# A minibinder on the helical face of a MarR-type protein

The binder covers a helical surface of an HTH marR-type domain-containing protein from Actinomycetes, where nonpolar side chains lie among polar and charged ones. All structures and outcomes described here are computed, and none has been checked by experiment.

Target: MDLVHGLRALVVELDLLGAGFAEKHRMHSTDVRALIVLLDAARAGRTATPSWLRTQLGITSATATALVDRLELAGHVERQSVVGDRRKVALRVTDKAERLGTEFFGPLILRAATQLSELSDDDRATIRRYQSAMLAAIRSTAPGS

Starting binder, 63 residues: MSYAKKLMKILIEADSNEEWERKAKEFQKKEGASDDDFNFAMEPLNYTKDKMSKEMFREIVDD

At the outset, the binder's helix 3 lies along the target from G106 to R124, helix 4 meets E103, P107, L110 and R111, and helix 1 touches T114. Each trial alters the running best, which is at first the starting binder. Residues numbered 98 and above belong to the target, as does R43; all others named are the binder's.

## The contacts of helices 3 and 4

The first trial is F40D. Taken alone, this variant is predicted to bind less tightly than the running best. F40, in helix 3, rests against the target's L116, S117 and R124, whereas the variant cannot be placed reliably. Aspartate could in principle pair with arginine, but probably cannot replace the ring's broad nonpolar surface.

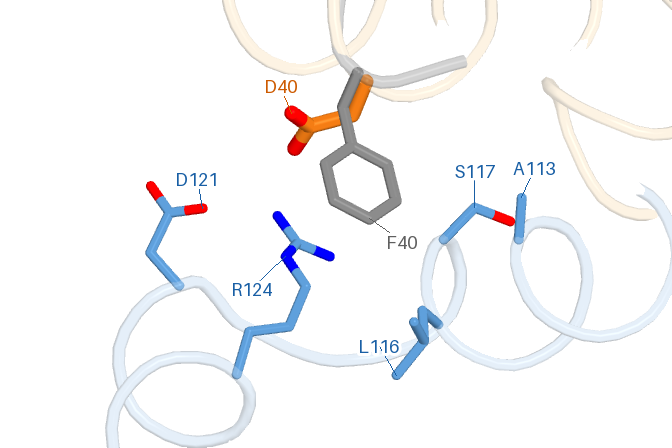
F40D, laid onto the earlier pose, near target L116, S117 and R124, with the old side chain gray, the new one orange and target residues blue. Only one of the repeated predictions is pictured each time, with dashes for its possible hydrogen bonds; some don't hold up in repeat predictions, and the text doesn't count them.

The K5Q/F40Y mutant is expected to bind less avidly than the running best. K5, in helix 1, touches T114, and glutamine removes its charge, while tyrosine adds a hydroxyl to the ring at 40. No dependable pose emerges, and either swap could be responsible.

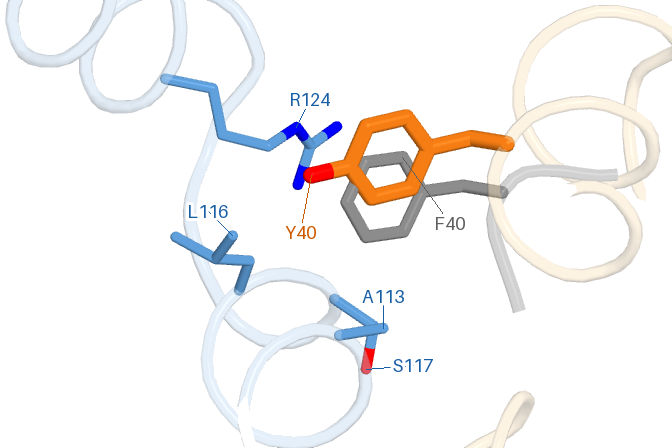
F40Y beside target A113, L116, S117 and R124.

With M56Q and F57Y, both in helix 4, predicted binding improves. M56 lies against E103 and P107; Q56 instead forms a hydrogen bond to the backbone of E103. Y57 keeps the phenylalanine's contact with L110, which P44 now also reaches, while T48 leaves G106. The new hydrogen bond is a plausible cause, although the swaps are not tested separately. Both are carried forward.

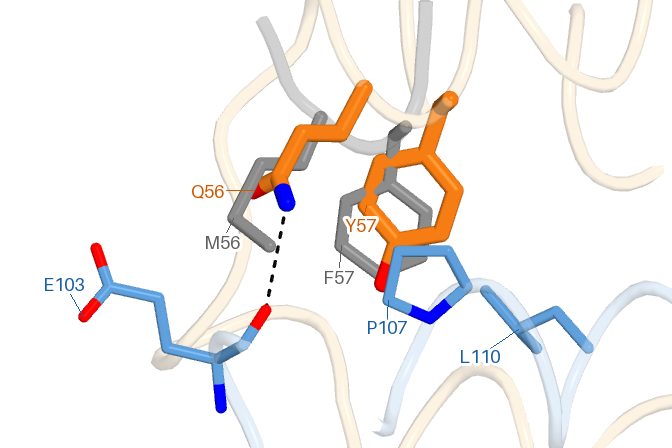
M56Q and F57Y with target E103, P107 and L110.

Engagement of the target by the I60V variant is expected to intensify. Valine, one carbon smaller, meets the same P107, L110 and R111 from helix 4, and P44 loses its contact with L110. These contacts do not explain the gain, though the smaller branched side chain may fit more comfortably. V60 joins the running best.

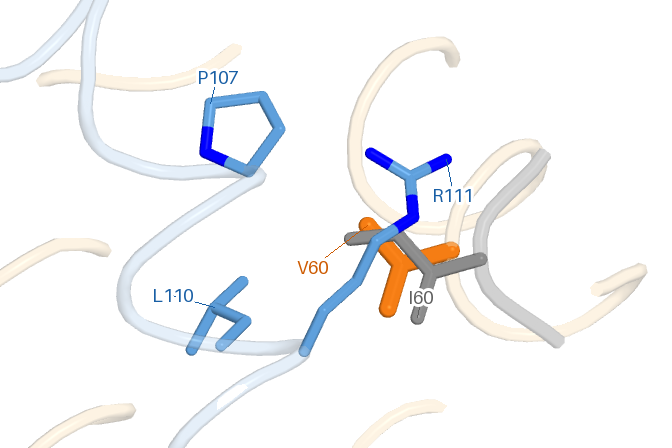
I60V against target P107, L110 and R111.

On its own, the F40A variant is predicted to bind less tightly than the running best. Alanine makes no lasting contact where the ring covers L116, S117 and R124. As with F40D, this suggests that the design needs nonpolar bulk against this patch, and F40 stays.

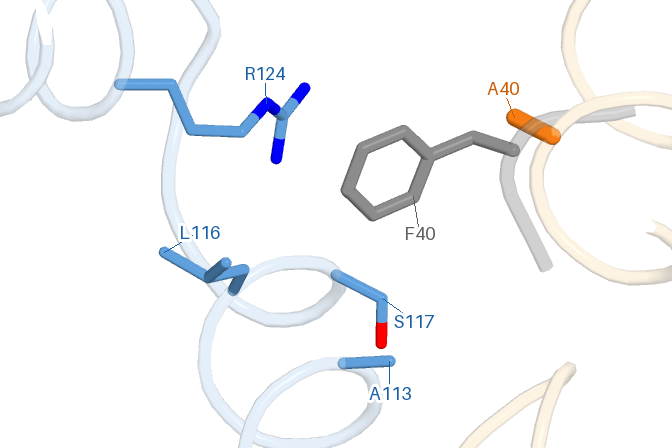
F40A near target A113, L116, S117 and R124.

The D37L/F40A mutant is expected to bind more avidly than the running best. D37, one turn before position 40, forms a salt bridge with R124 but also sits near the like-charged D121. L37 lies against S117 and R124, while A40 only grazes A113 and R124. Elsewhere, S2 reaches E118, S34 hydrogen-bonds to D121, and A4 exchanges its contact with T114 for a backbone hydrogen bond to S117.

The preceding trial differs only at position 37, so D37L accounts for the recovery. Leucine probably relieves repulsion while restoring some of the cover lost with the ring. Both swaps are kept, and whether leucine would help alongside F40 is untested.

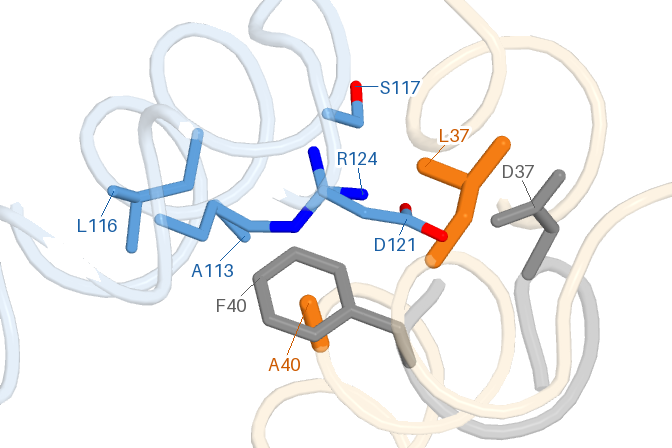
D37L and F40A with target A113, S117, D121 and R124.

## Helix 1 and the margins of the interface

With S34D, predicted binding weakens sharply. S34, in the loop before helix 3, hydrogen-bonds to D121, but aspartate finds no stable partner. D36 also parts from D121 and A4 loses its bond to S117, although T48 and D63 gain contacts with L110 and R111, respectively. A further negative charge near D121 likely pushes this end of the binder away.

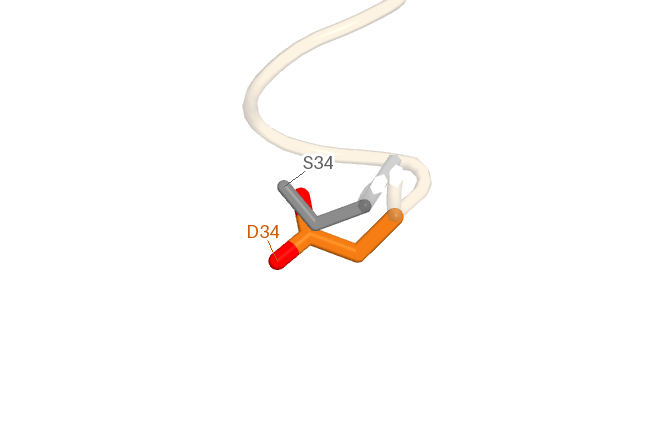
S34D, with the old binder laid onto the new pose and no target residue close enough to be drawn.

Engagement by the D63Q variant is predicted to persist essentially unchanged. The binder's C-terminal residue trades its salt bridge with R111 for a hydrogen bond to the same arginine. A neutral polar partner seems sufficient here, but it offers no advantage, and D63 is retained.

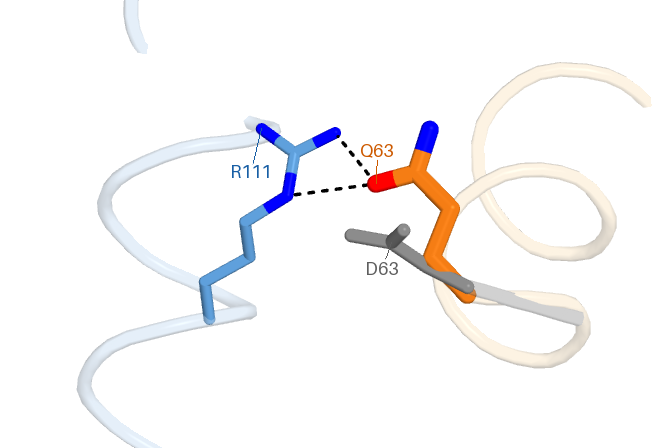
D63Q beside target R111.

The Y47N/Y57F variant is predicted to bind far less tightly than the running best. Y47, in helix 3, leans on I109, whereas the smaller asparagine only brushes T102. F57, the original residue, still contacts L110, as L45 now does, and K51 leaves E98. Uncovering I109 is the likelier cause, but the missing hydroxyl at 57 may also matter.

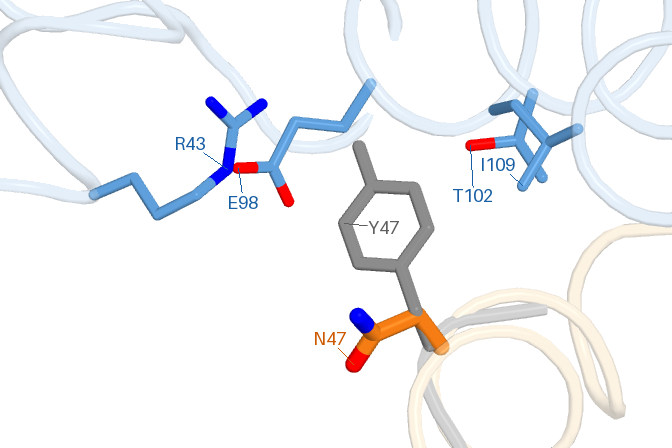
Y47N among target R43, E98, T102 and I109.

The S2T/M8R mutant is expected to bind much less avidly than the running best. S2, near the N-terminus, touches E118, and M8, in helix 1, contacts L110; the mutant has no trustworthy pose. Threonine is a modest change, whereas arginine brings a positive charge toward a leucine and the adjacent R111. That makes M8R the stronger suspect, without isolating it.

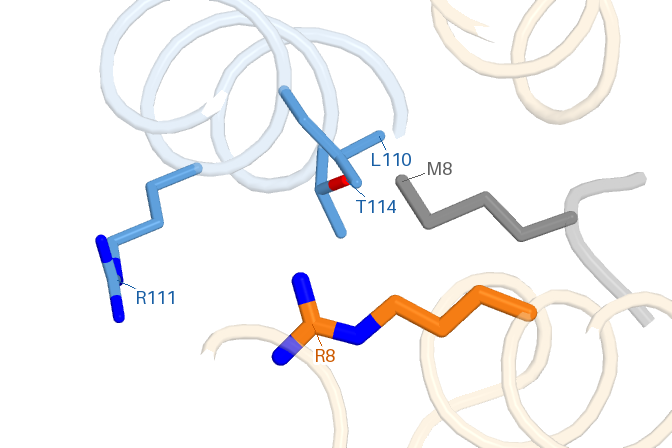
M8R near target L110, R111 and T114.

With Y3F and A4F in helix 1, modelled binding weakens. Y3 only skims S117, and F3 holds no consistent contact. F4 spreads over L110, A113, T114 and S117, but the backbone hydrogen bond of A4 is gone, as are the S2–E118 and S34–D121 contacts. The added ring may wedge this end of the interface out of position, although the two swaps cannot be separated.

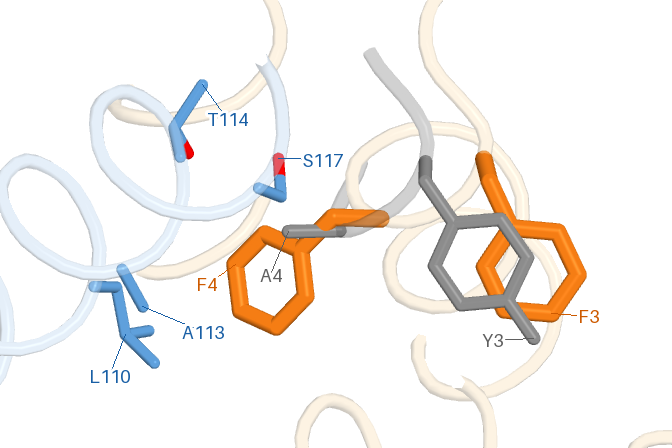
Y3F and A4F with target L110, A113, T114 and S117.

## The loop at K51 and M52 and its flanking helices

Engagement by the M52F variant is expected to wane. Phenylalanine, in the loop between helices 3 and 4, touches the same T102, G106, P107 and L110 as methionine. Helix 1 and the N-terminus gain contacts around T114, but Q56 loses its hydrogen bond to E103. A rigid ring probably adapts less well to this surface than a flexible chain, disturbing the start of helix 4.

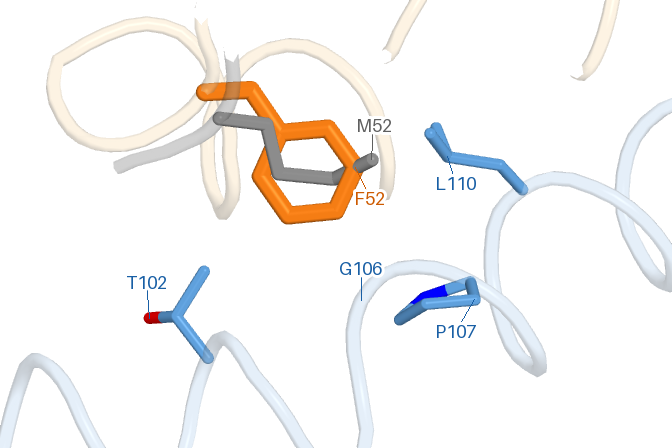
M52F against target T102, G106, P107 and L110.

The K51R/V60R variant is predicted to bind far less tightly than the running best. K51 lies along E98 and T102, V60 sits on P107, L110 and R111, and with both replaced the binder's position becomes uncertain. K51R conserves charge, while V60R puts a long, positive side chain in a largely nonpolar site beside R111. The latter looks more disruptive, though neither is tried alone.

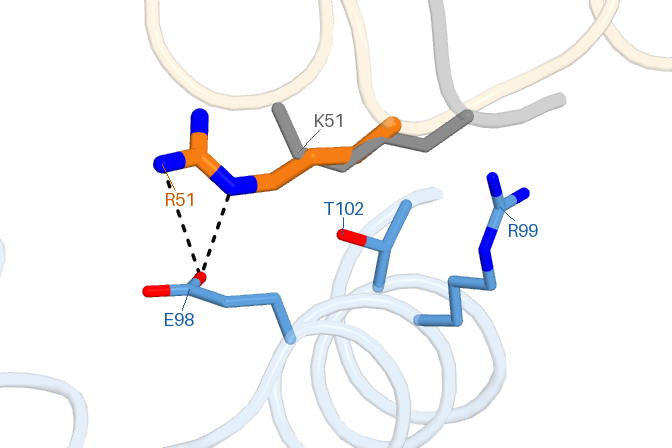
K51R near target E98, R99 and T102.

The T48V/M52Y mutant is expected to bind much less avidly than the running best. In helix 3, valine keeps the threonine's contact with T102 and adds G106 and L110, while Y52 keeps the methionine's partners. A4 and P44 gain contacts too, but V60 leaves R111 and Q56 again loses its bond to E103. The echo of M52F suggests that a ring at 52 displaces helix 4, although T48V may share in the loss.

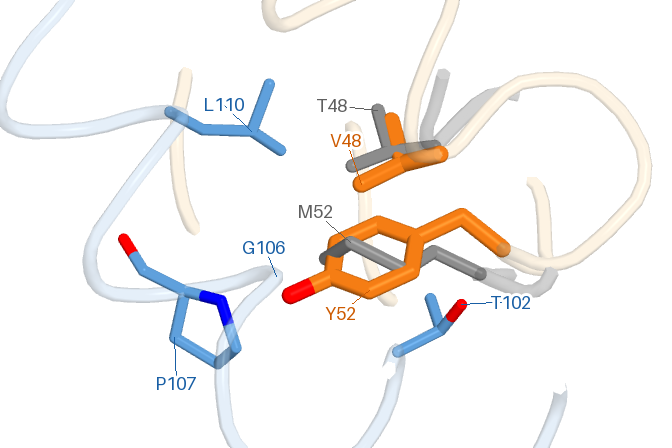
T48V and M52Y with target T102, G106, P107 and L110.

With L37I and D63A, predicted binding falls steeply. L37 covers S117 and R124, D63 pairs with R111, and the variant yields no credible pose. Isoleucine branches closer to the backbone and may fit less well, while alanine, unlike glutamine, offers R111 no side-chain bond. Changes at opposite ends of the site leave the cause unresolved.

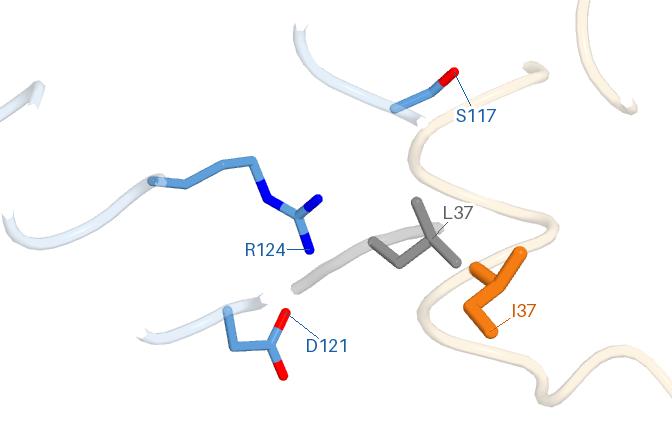
L37I near target S117, D121 and R124.

Engagement by the D36Y/Y47E variant is predicted to wane markedly. Although close to D121, D36 in helix 3 forms salt bridges with R124 and R128; Y36 touches only D121. E47 leaves I109 for a salt bridge with the target's R43. The S34–D121, A4–S117 and L37–R124 contacts also disappear, while A4 regains T114. The new ion pair apparently cannot offset these losses, whose cause may lie with either swap.

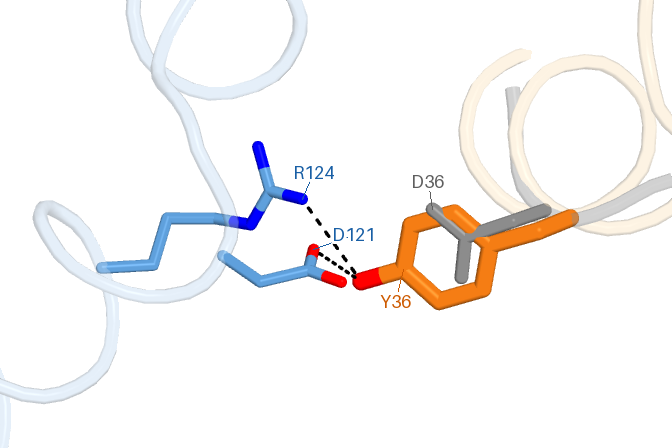
D36Y near target D121 and R124, with the old binder laid onto the new pose.

## The interface as a whole

The best design carries D37L, F40A, M56Q, F57Y and I60V. Its interface is modelled with confidence, and it is predicted to bind far better than the starting binder.

Final binder: MSYAKKLMKILIEADSNEEWERKAKEFQKKEGASDDLFNAAMEPLNYTKDKMSKEQYREVVDD

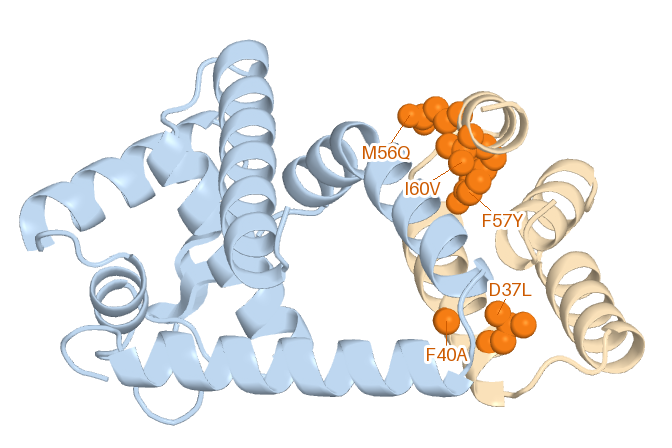
The final complex, with the target pale blue, the binder pale orange and the side chains that differ from the start as orange spheres.

The predictions favor nonpolar cover of the target's P107, I109 and L110, supplied by the binder's M8, Y47, M52, Y57 and V60. Flexible methionine is preferred to a ring at 52, and valine to isoleucine at 60. At the edges, they favor glutamine at 56 reaching the backbone of E103, and either aspartate or glutamine at 63 facing R111.

Around S117, D121 and R124, the preferred arrangement has a neutral hydrogen-bonding serine at 34, leucine at 37 with alanine at 40, and aspartate at 36 pairing with R124 and R128. The predictions argue against an acid at 34, and against removing the ring at 40 without nonpolar bulk at 37. More tentatively, since the evidence comes from paired swaps, they discourage arginine at 8 or 60, a ring at 4, and a small polar or acidic residue at 47.